The target is an ASCH domain-containing protein from the Terrabacteria group, possibly a single domain of it.

Target sequence: MNQPAHIEAYWQAFLQQHPESILYETFQFAGGGAIGDTLGALVVAGTKTATCSAYDLYEKEGDALPQVGHYSIVLNSREEVLALIQTTHVEIVPFNEVSEEFALAEGEGDYEDWWEGHVRFFSQLLPQYDVPYREDMLVVCERFRVVQ

Starting antibody Fv, numbered sequentially along each chain (H: heavy, L: light; unprefixed residues are the target's): VH: EVKLHQSGAELVNPGASVKISCKAPGYKSILNYIEWVKQRPGHGLEWIGEIVLLIGDPNYNEKFKDKATFTADTSSNTAYMQLSSLTSDDSAVYYCAKGFFKYWGQGTTVTVSS VL: DIELTQSPSSMYASLGERVTITCKASQDFNGWFNWFQQKPGKSPKTLIYHTSNLKDGVPSRFSGSGSGQDYSLIISSLEFEDMGIYYCLQHNPGSSTFGGGTKLELK

In silico complex, binder last:
Amino acid sequence: MNQPAHIEAYWQAFLQQHPESILYETFQFAGGGAIGDTLGALVVAGTKTATCSAYDLYEKEGDALPQVGHYSIVLNSREEVLALIQTTHVEIVPFNEVSEEFALAEGEGDYEDWWEGHVRFFSQLLPQYDVPYREDMLVVCERFRVVQ
Amino acid sequence: EVKLHQSGAELVNPGASVKISCKAPGYKSILNYIEWVKQRPGHGLEWIGEIVLLIGDPNYNEKFKDKATFTADTSSNTAYMQLSSLTSDDSAVYYCAKGFFKYWGQGTTVTVSS
Amino acid sequence: DIELTQSPSSMYASLGERVTITCKASQDFNGWFNWFQQKPGKSPKTLIYHTSNLKDGVPSRFSGSGSGQDYSLIISSLEFEDMGIYYCLQHNPGSSTFGGGTKLELK
């Protein structure tokens, strides 16, 4: 893996105590920056327990979908570890059919704030991959718990 | 229902500056955009720009980049617009909005005296 | 930048008449298309957001439709309270444009 040593050491320390664990990814929310740092802080605070991502990017990039029981490491913009999370639920739905309950679980405000934020995010992100933004595009809705 | 509350009417001298506030009482959104709109008497609506309250990152309509300055106070969920070097063309009602313009403030009338 | 051409700029209509107001965008966009009503001395009131969604409390005689660059607001049966100025808006992330407005007056 081409990870910084401190991230690899973090994972290896966890793996020693939980040898069956599978690391799915290490990541910064929203592609990083100040928004990513704020979303990561919400995870640490326990107010963000869900996230969604564009389904078509998984196929475009050849990435595996998240799986229940797998772990991920949340980073801030300085690549410092904020939290270890475990996926508890995965559902693929049209973006415009994501429930208000799920949107609230993302901890980003009310449903309309969630929608505006994600429209802006996906509209800027998807063209970089030659994927059109559509309001009915599939999203991967993931719920998680903070492990440590 | 989101309620946006704007500061009161302003009567100001030419060449001065004015600062208008827009607050969403009890609202604690982190990914929140506030839009600013100008309407001169007898004219239509003009978009001035927007600001992300969380990080105070403004985005201006080119026509207003030398006229308007946006700031934000995330602790009070308040956005501010400062208008500088006021002229009679700046006499207007100014609105804030959010939620992709689903919700509007009550407007703030700015009158630049002669 | 995206320009909106709103038509007509003004019109007269009779009570009970079907009224159609149109907006044409100068190019495609990735965002929402909204419609507003404004009464003299009042803030704009949102009627339709996201092309066709009726805002809570807006009468069902209002509807919106459109796709691509062409959008319409329809009042199925004009009522006395519907007089005012109507605006369209495109909200593309990082840029927003209003149409020029349509003044609707009772014939």

All structures and binding effects here come from computation rather than experiment.

The first variant, H:p.Phe100Ser/L:p.His50Asp, is predicted to impair binding. It removes an aromatic ring from CDR-H3 and adds an acid to CDR-L2, but neither it nor the starting design docks convincingly, so contacts cannot explain the result. The start remains the reference.

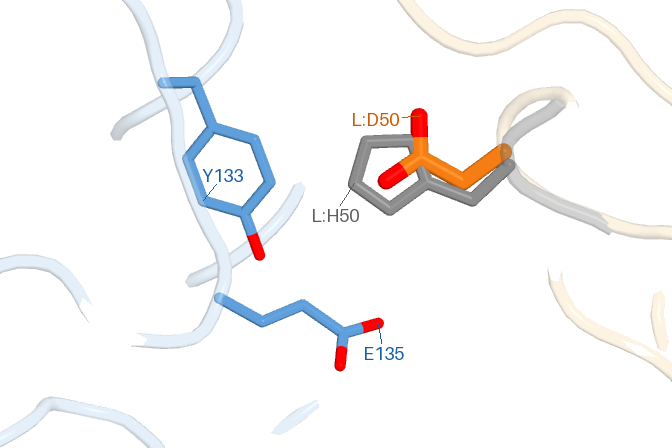
L:p.His50Asp near Tyr133 and Glu135, with the old binder overlaid on the new pose, the old side chain gray, the new orange and the target blue. Only one of the repeated predictions is pictured each time, with dashes for its possible hydrogen bonds; the description keeps to bonds found in a majority of the models.

H:p.Leu31Trp/H:p.Ile55Pro is a better predicted binder and becomes the reference. A defined pose appears: H:Trp31 in CDR-H1 lies against Ile35, Glu108, Asp113 and Gly117 and hydrogen-bonds to Glu108, while H:Pro55 in CDR-H2 meets Ile35. An indole offers both a broad face and a hydrogen-bond donor, which plausibly suits this partly greasy, partly acidic patch.

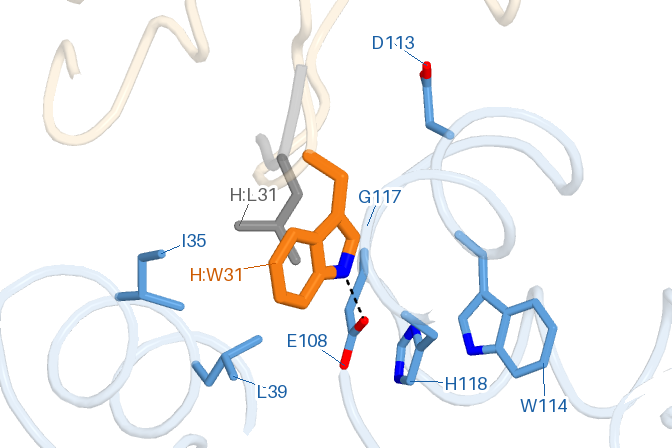
H:p.Leu31Trp with Ile35, Glu108, Asp113, Gly117 and their neighbors.

With H:p.Tyr33Phe/L:p.Gly31Leu, predicted binding improves greatly, and both mutations are kept. H:Phe33 rests on Glu116 and Arg120 as the tyrosine did. In CDR-L1, L:Leu31 trades the glycine's backbone hydrogen bond to Glu135 for contact with Ser123 and Tyr133. CDR-H3 also engages, H:Lys98 pairing with Asp113 and H:Phe100 reaching Val119 and Arg120, so the benefit may be spread across the interface.

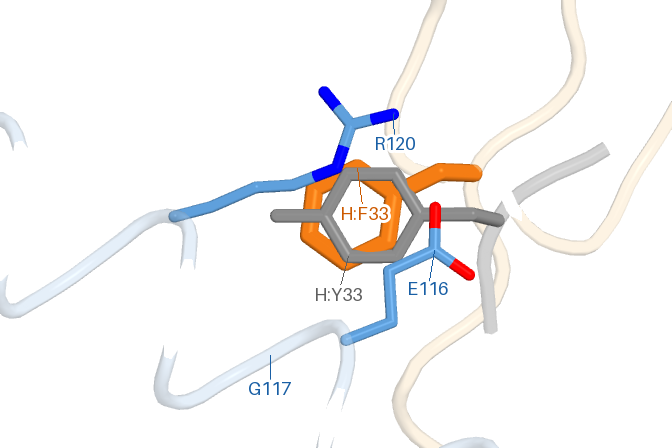
H:p.Tyr33Phe beside Glu116, Gly117 and Arg120.

H:p.Trp31Asp/H:p.Phe100Trp is far less likely to bind, by the model, and the defined pose is lost. Aspartate puts a negative charge where the indole met Glu108 and Asp113, and tryptophan may be too bulky for the phenylalanine's place on Glu116, Val119 and Arg120. Either could be responsible.

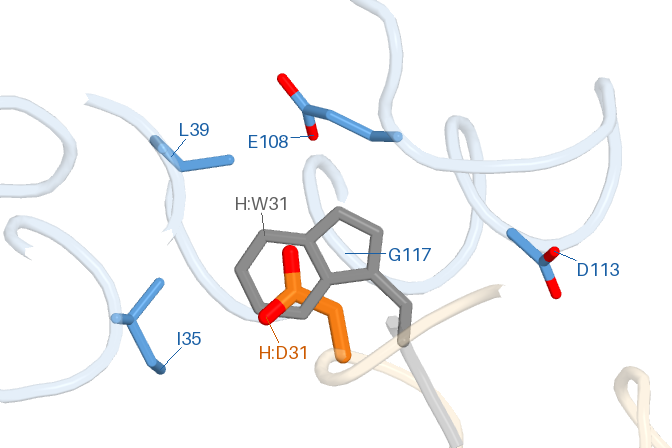
H:p.Trp31Asp with Ile35, Leu39, Glu108, Asp113 and Gly117.

A much poorer predicted binder comes from H:p.Phe33Leu/L:p.Leu31Phe. H:Leu33 leaves Glu116 and only grazes Arg120, while L:Phe31 keeps Tyr133 but loses Ser123. Arg120 also loses its salt bridge to H:Glu35 and its contact with H:Phe100, suggesting that the flat ring at H:33 helps organize this cluster.

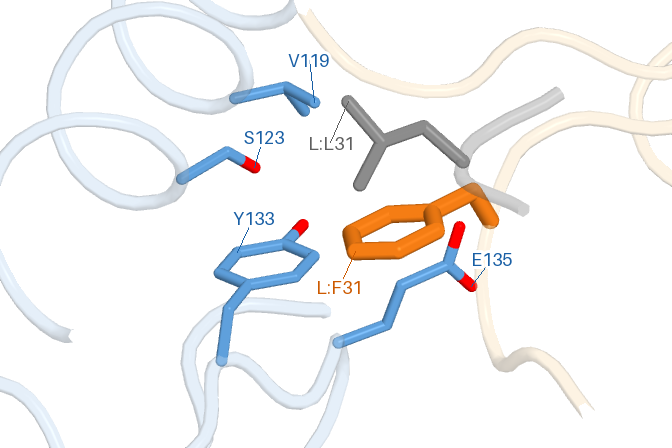
L:p.Leu31Phe among Val119, Ser123, Tyr133 and Glu135.

The single mutation H:p.Leu54Arg is predicted to impair binding. The CDR-H2 leucine sits against Thr38, whereas arginine finds no lasting partner. Although the site is rich in acids, this helix seems to favor a nonpolar neighbor over a positive charge.

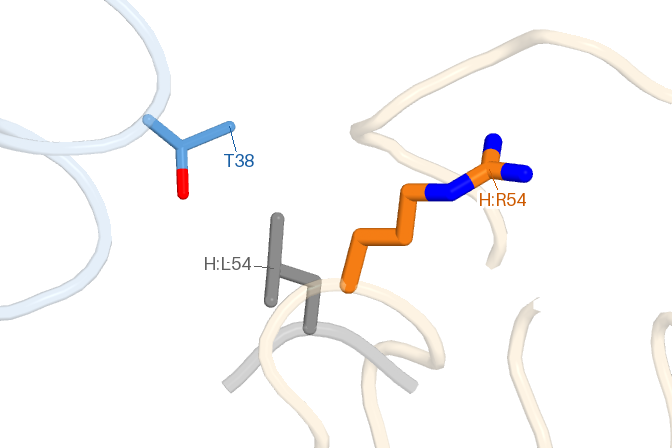
H:p.Leu54Arg next to Thr38.

H:p.Ile30Val/H:p.Val52Leu is more likely to bind, by the model, and takes over as the reference. H:Val30 preserves the isoleucine's contacts with Leu39 and Glu108, including a main-chain hydrogen bond to the latter. H:Leu52 reaches Ile35, which the shorter valine did not hold. That added hydrophobic contact is the likelier cause, though it is not tested alone.

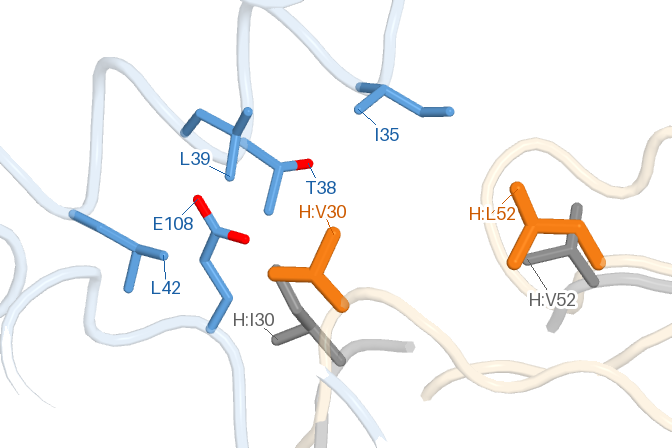
H:p.Ile30Val/H:p.Val52Leu with Ile35, Thr38, Leu39, Leu42 and Glu108.

Predicted binding is severely impaired by H:p.Ser29Leu/H:p.Phe100Val. Leucine cannot make the serine's hydrogen bond to Asp113, and H:Val100 leaves Val119 and Arg120 for Glu112 and Trp115. The binder shifts, breaking the main-chain bond of H:Val30 and the salt bridges from H:Glu35 and H:Glu50 to Arg120. Valine may be too small to replace the ring.

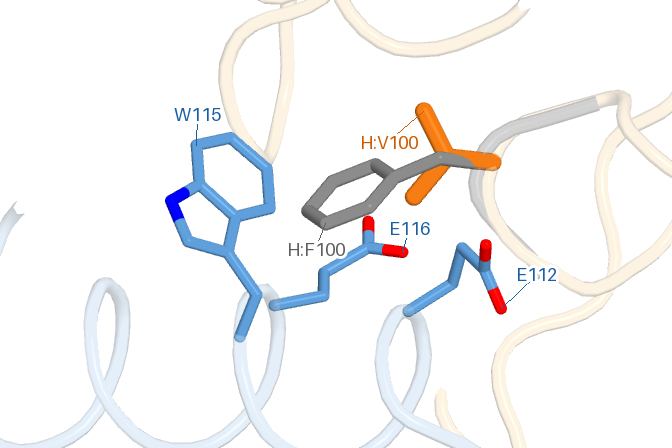
H:p.Phe100Val near Glu112, Trp115 and Glu116, with the old binder overlaid on the new pose.

H:p.Trp31Gln/H:p.Gly99Phe is a far poorer predicted binder. H:Gln31 still hydrogen-bonds to Glu108, but of the indole's broad footprint it keeps only Ile35. H:Phe99 presses against Glu112, Asp113 and Glu116, where glycine only skimmed Glu116. The pose moves and H:Ser29, H:Val30 and H:Phe33 all lose interactions, perhaps because the new ring wedges CDR-H1 away.

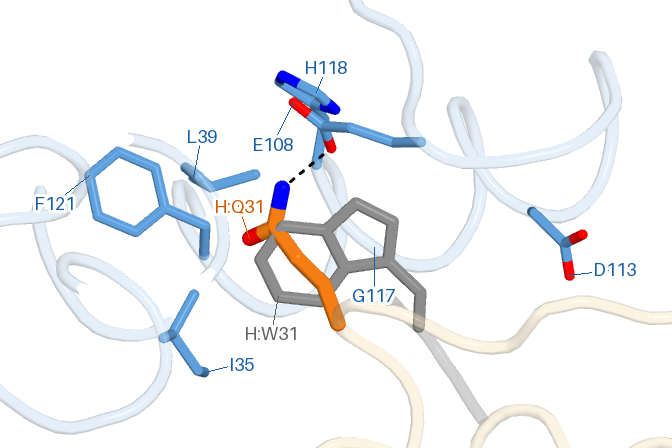
H:p.Trp31Gln with Ile35, Glu108, Asp113, Gly117 and surrounding residues.

By the model, H:p.Lys102Arg/L:p.His91Ile is less likely to bind. H:Arg102 keeps the lysine's salt bridge to Glu112 and adds one to Glu116, while L:Ile91 in CDR-L3 gives up a faint contact with Arg120. The contacts do not account for the decline; an extra salt bridge is no guarantee of progress.

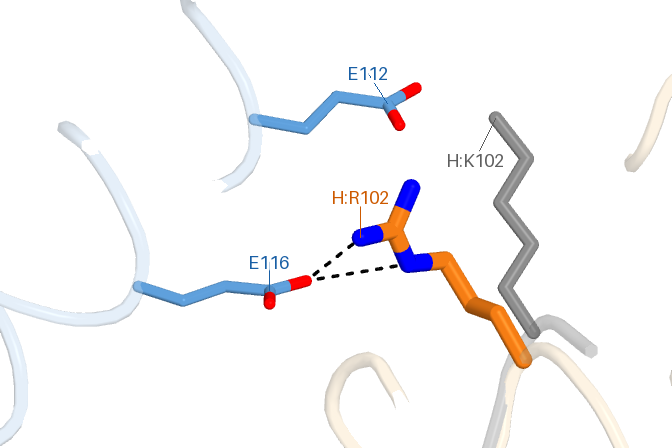
H:p.Lys102Arg facing Glu112 and Glu116.

H:p.Ser29Asp/H:p.Tyr103Phe is predicted to impair binding sharply. Both mutations remove a hydroxyl that bonds to a target acid. H:Asp29 now sets its own negative charge beside Asp113, and H:Phe103 lets go of Glu112. Repulsion probably contributes, and the main-chain bond from H:Val30 to Glu108 also disappears.

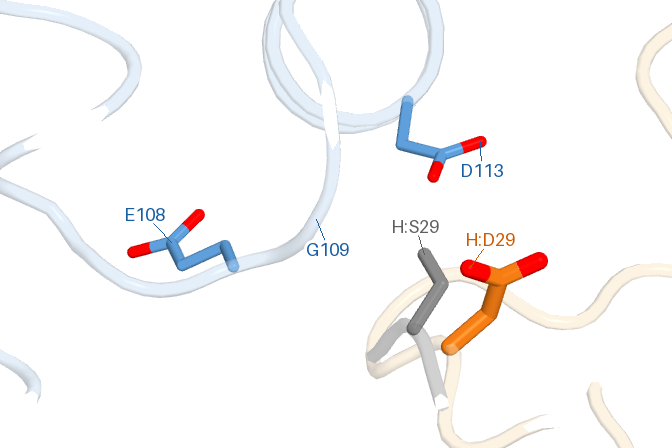
H:p.Ser29Asp beside Glu108, Gly109 and Asp113.

For H:p.Trp31Leu/L:p.Phe29Asp, the model makes binding far less likely and finds no reliable pose. Leucine lacks the indole's breadth and its donor for Glu108, which fits the undefined pose of the starting design. However, replacing L:Phe29, which only brushes Tyr133, with a charge could also unsettle CDR-L1.

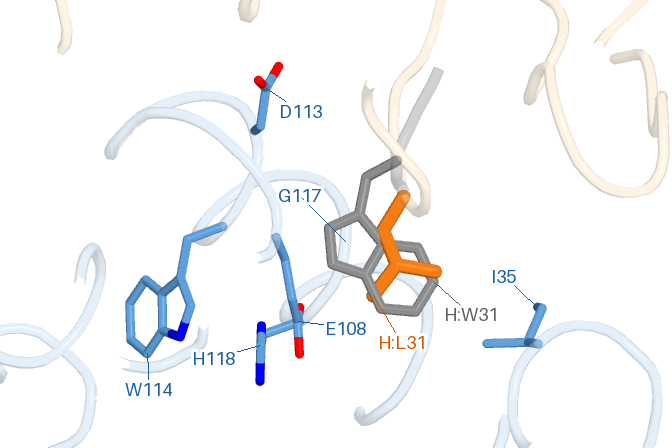
H:p.Trp31Leu with Ile35, Glu108, Asp113, Trp114, Gly117 and His118.

H:p.Ser29Tyr/H:p.Glu50Met leaves predicted binding about unchanged, and the reference stays. H:Tyr29 exchanges the hydrogen bond to Asp113 for contact with Leu42, H:Met50 forfeits the salt bridge to Arg120, and H:Val30 loses its main-chain bond. These polar links are evidently not indispensable, perhaps because the new packing compensates.

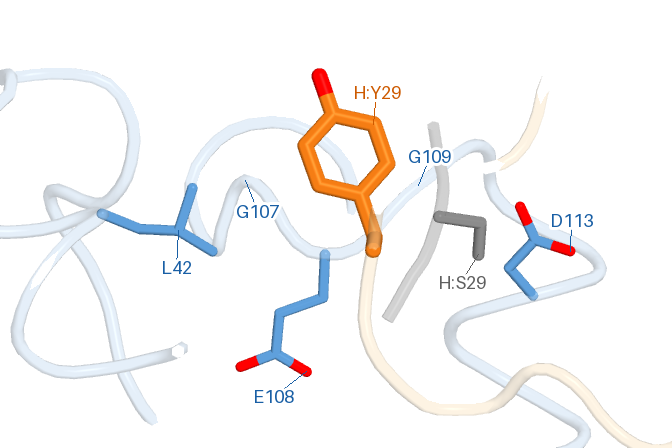
H:p.Ser29Tyr with Leu42, Gly107, Glu108, Gly109 and Asp113.

On its own, L:p.Pro93Leu makes a much poorer predicted binder. The proline only skims Ser123, and leucine is just as marginal at Gln124 and Pro127. Yet H:Trp31 loses Asp113, H:Tyr103 loses Glu112 and L:Leu31 loses Ser123. The proline's rigidity may shape CDR-L3 in a way that seats the whole Fv.

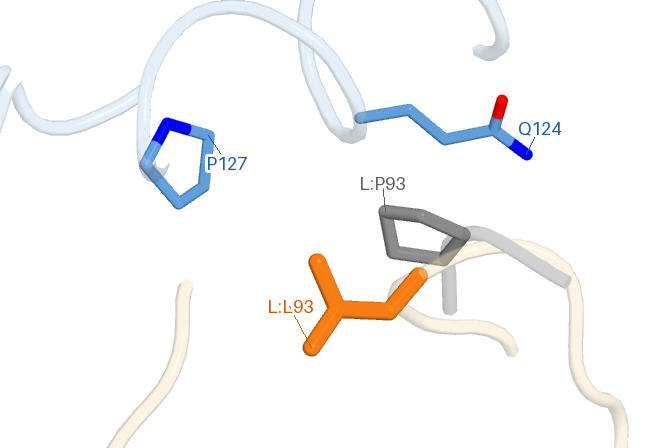
L:p.Pro93Leu near Gln124 and Pro127, with the old binder overlaid on the new pose.

H:p.Pro55Val is predicted to improve binding and becomes the reference. Proline contacts Ala34 and Ile35, whereas valine keeps only Ala34. Elsewhere H:Tyr103 settles against Glu112, and H:Trp31 loses packing with Glu108 while retaining its hydrogen bond. The contacts offer no clear explanation, although valine may relax the CDR-H2 backbone.

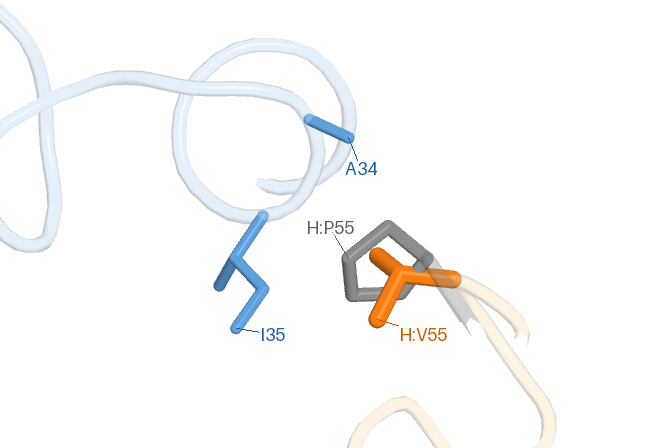
H:p.Pro55Val beside Ala34 and Ile35.

Binding is far less likely, by the model, with H:p.Phe33Gly/H:p.Tyr103Glu. Glycine removes the ring from Glu116 and Arg120, and H:Glu103 abandons Glu112, as might be expected of two acids. The binder slides, and H:Ser29 and H:Val30 change partners.

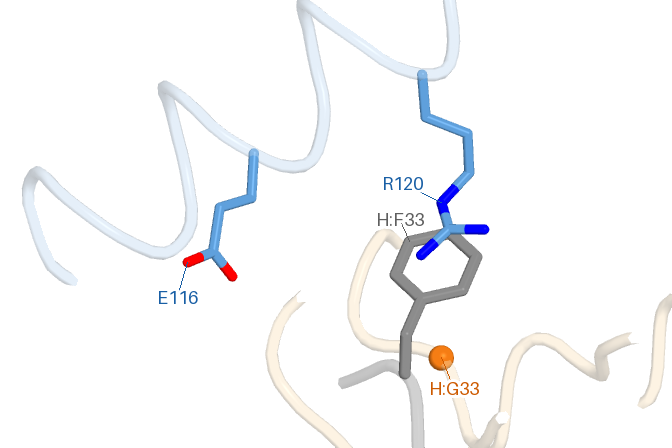
H:p.Phe33Gly opposite Glu116 and Arg120.

H:p.Leu52Ile/H:p.Gly99Ser is predicted to impair binding greatly. H:Ile52, branched nearer the backbone, almost loses Ile35, and H:Ser99 makes only glancing contact with Glu112, Asp113 and Glu116. These changes look small for such a drop, but as with phenylalanine at H:99, the loop may need glycine's compactness or flexibility.

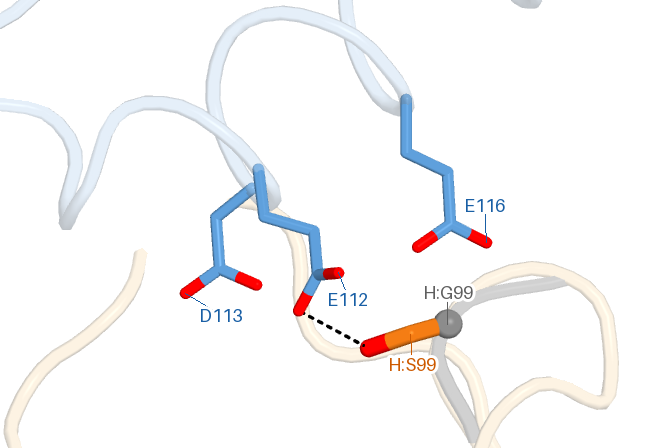
H:p.Gly99Ser near Glu112, Asp113 and Glu116.

The best design overall carries H:p.Ile30Val/H:p.Leu31Trp/H:p.Tyr33Phe/H:p.Val52Leu/H:p.Ile55Val/L:p.Gly31Leu. It is a far better predicted binder than the start, with a confidently modelled interface.

Its sequence: VH: EVKLHQSGAELVNPGASVKISCKAPGYKSVWNFIEWVKQRPGHGLEWIGEILLLVGDPNYNEKFKDKATFTADTSSNTAYMQLSSLTSDDSAVYYCAKGFFKYWGQGTTVTVSS VL: DIELTQSPSSMYASLGERVTITCKASQDFNLWFNWFQQKPGKSPKTLIYHTSNLKDGVPSRFSGSGSGQDYSLIISSLEFEDMGIYYCLQHNPGSSTFGGGTKLELK

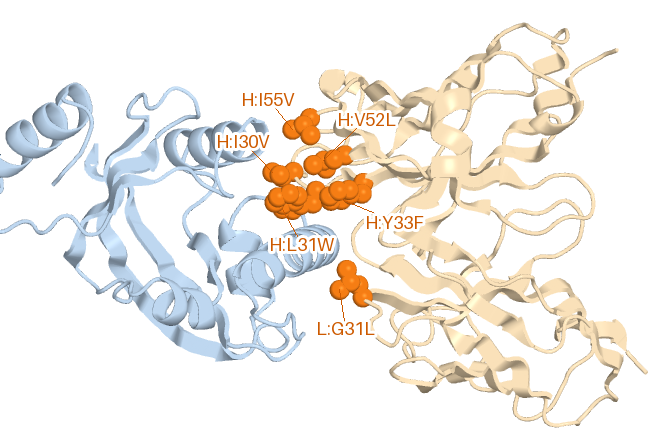
The final complex, with the target pale blue, the binder pale orange and side chains that differ from the start as orange spheres.

The predictions favor a binder that spans two helical surfaces of this target. The one bearing Ala34, Ile35, Thr38 and Leu39 takes aliphatic side chains: valine at H:30 and H:55, leucine at H:52 and H:54. Tryptophan at H:31 links it to Glu108 and to the other helix at Asp113 and Gly117, and phenylalanines at H:33 and H:100 cover Glu116, Val119 and Arg120. Around this core, H:Lys98 and H:Ser29 meet Asp113, H:Lys102 and H:Tyr103 meet Glu112, and H:Glu35 and H:Glu50 pair with Arg120, though H:Ser29 and H:Glu50 can be replaced together at little predicted cost. The light chain adds L:Leu31 against Val119, Ser123 and Tyr133, L:Trp32 against Trp115, and a hydrogen bond from L:His50 to Glu135.

The models disfavor acids facing Glu108, Glu112 or Asp113, replacement of the core aromatic rings, arginine at H:54, and loss of H:Gly99 or L:Pro93, which may matter through loop shape. The evidence is clearest at H:54, H:55 and L:93, where mutations are tested singly; the other preferences are inferred from pairs.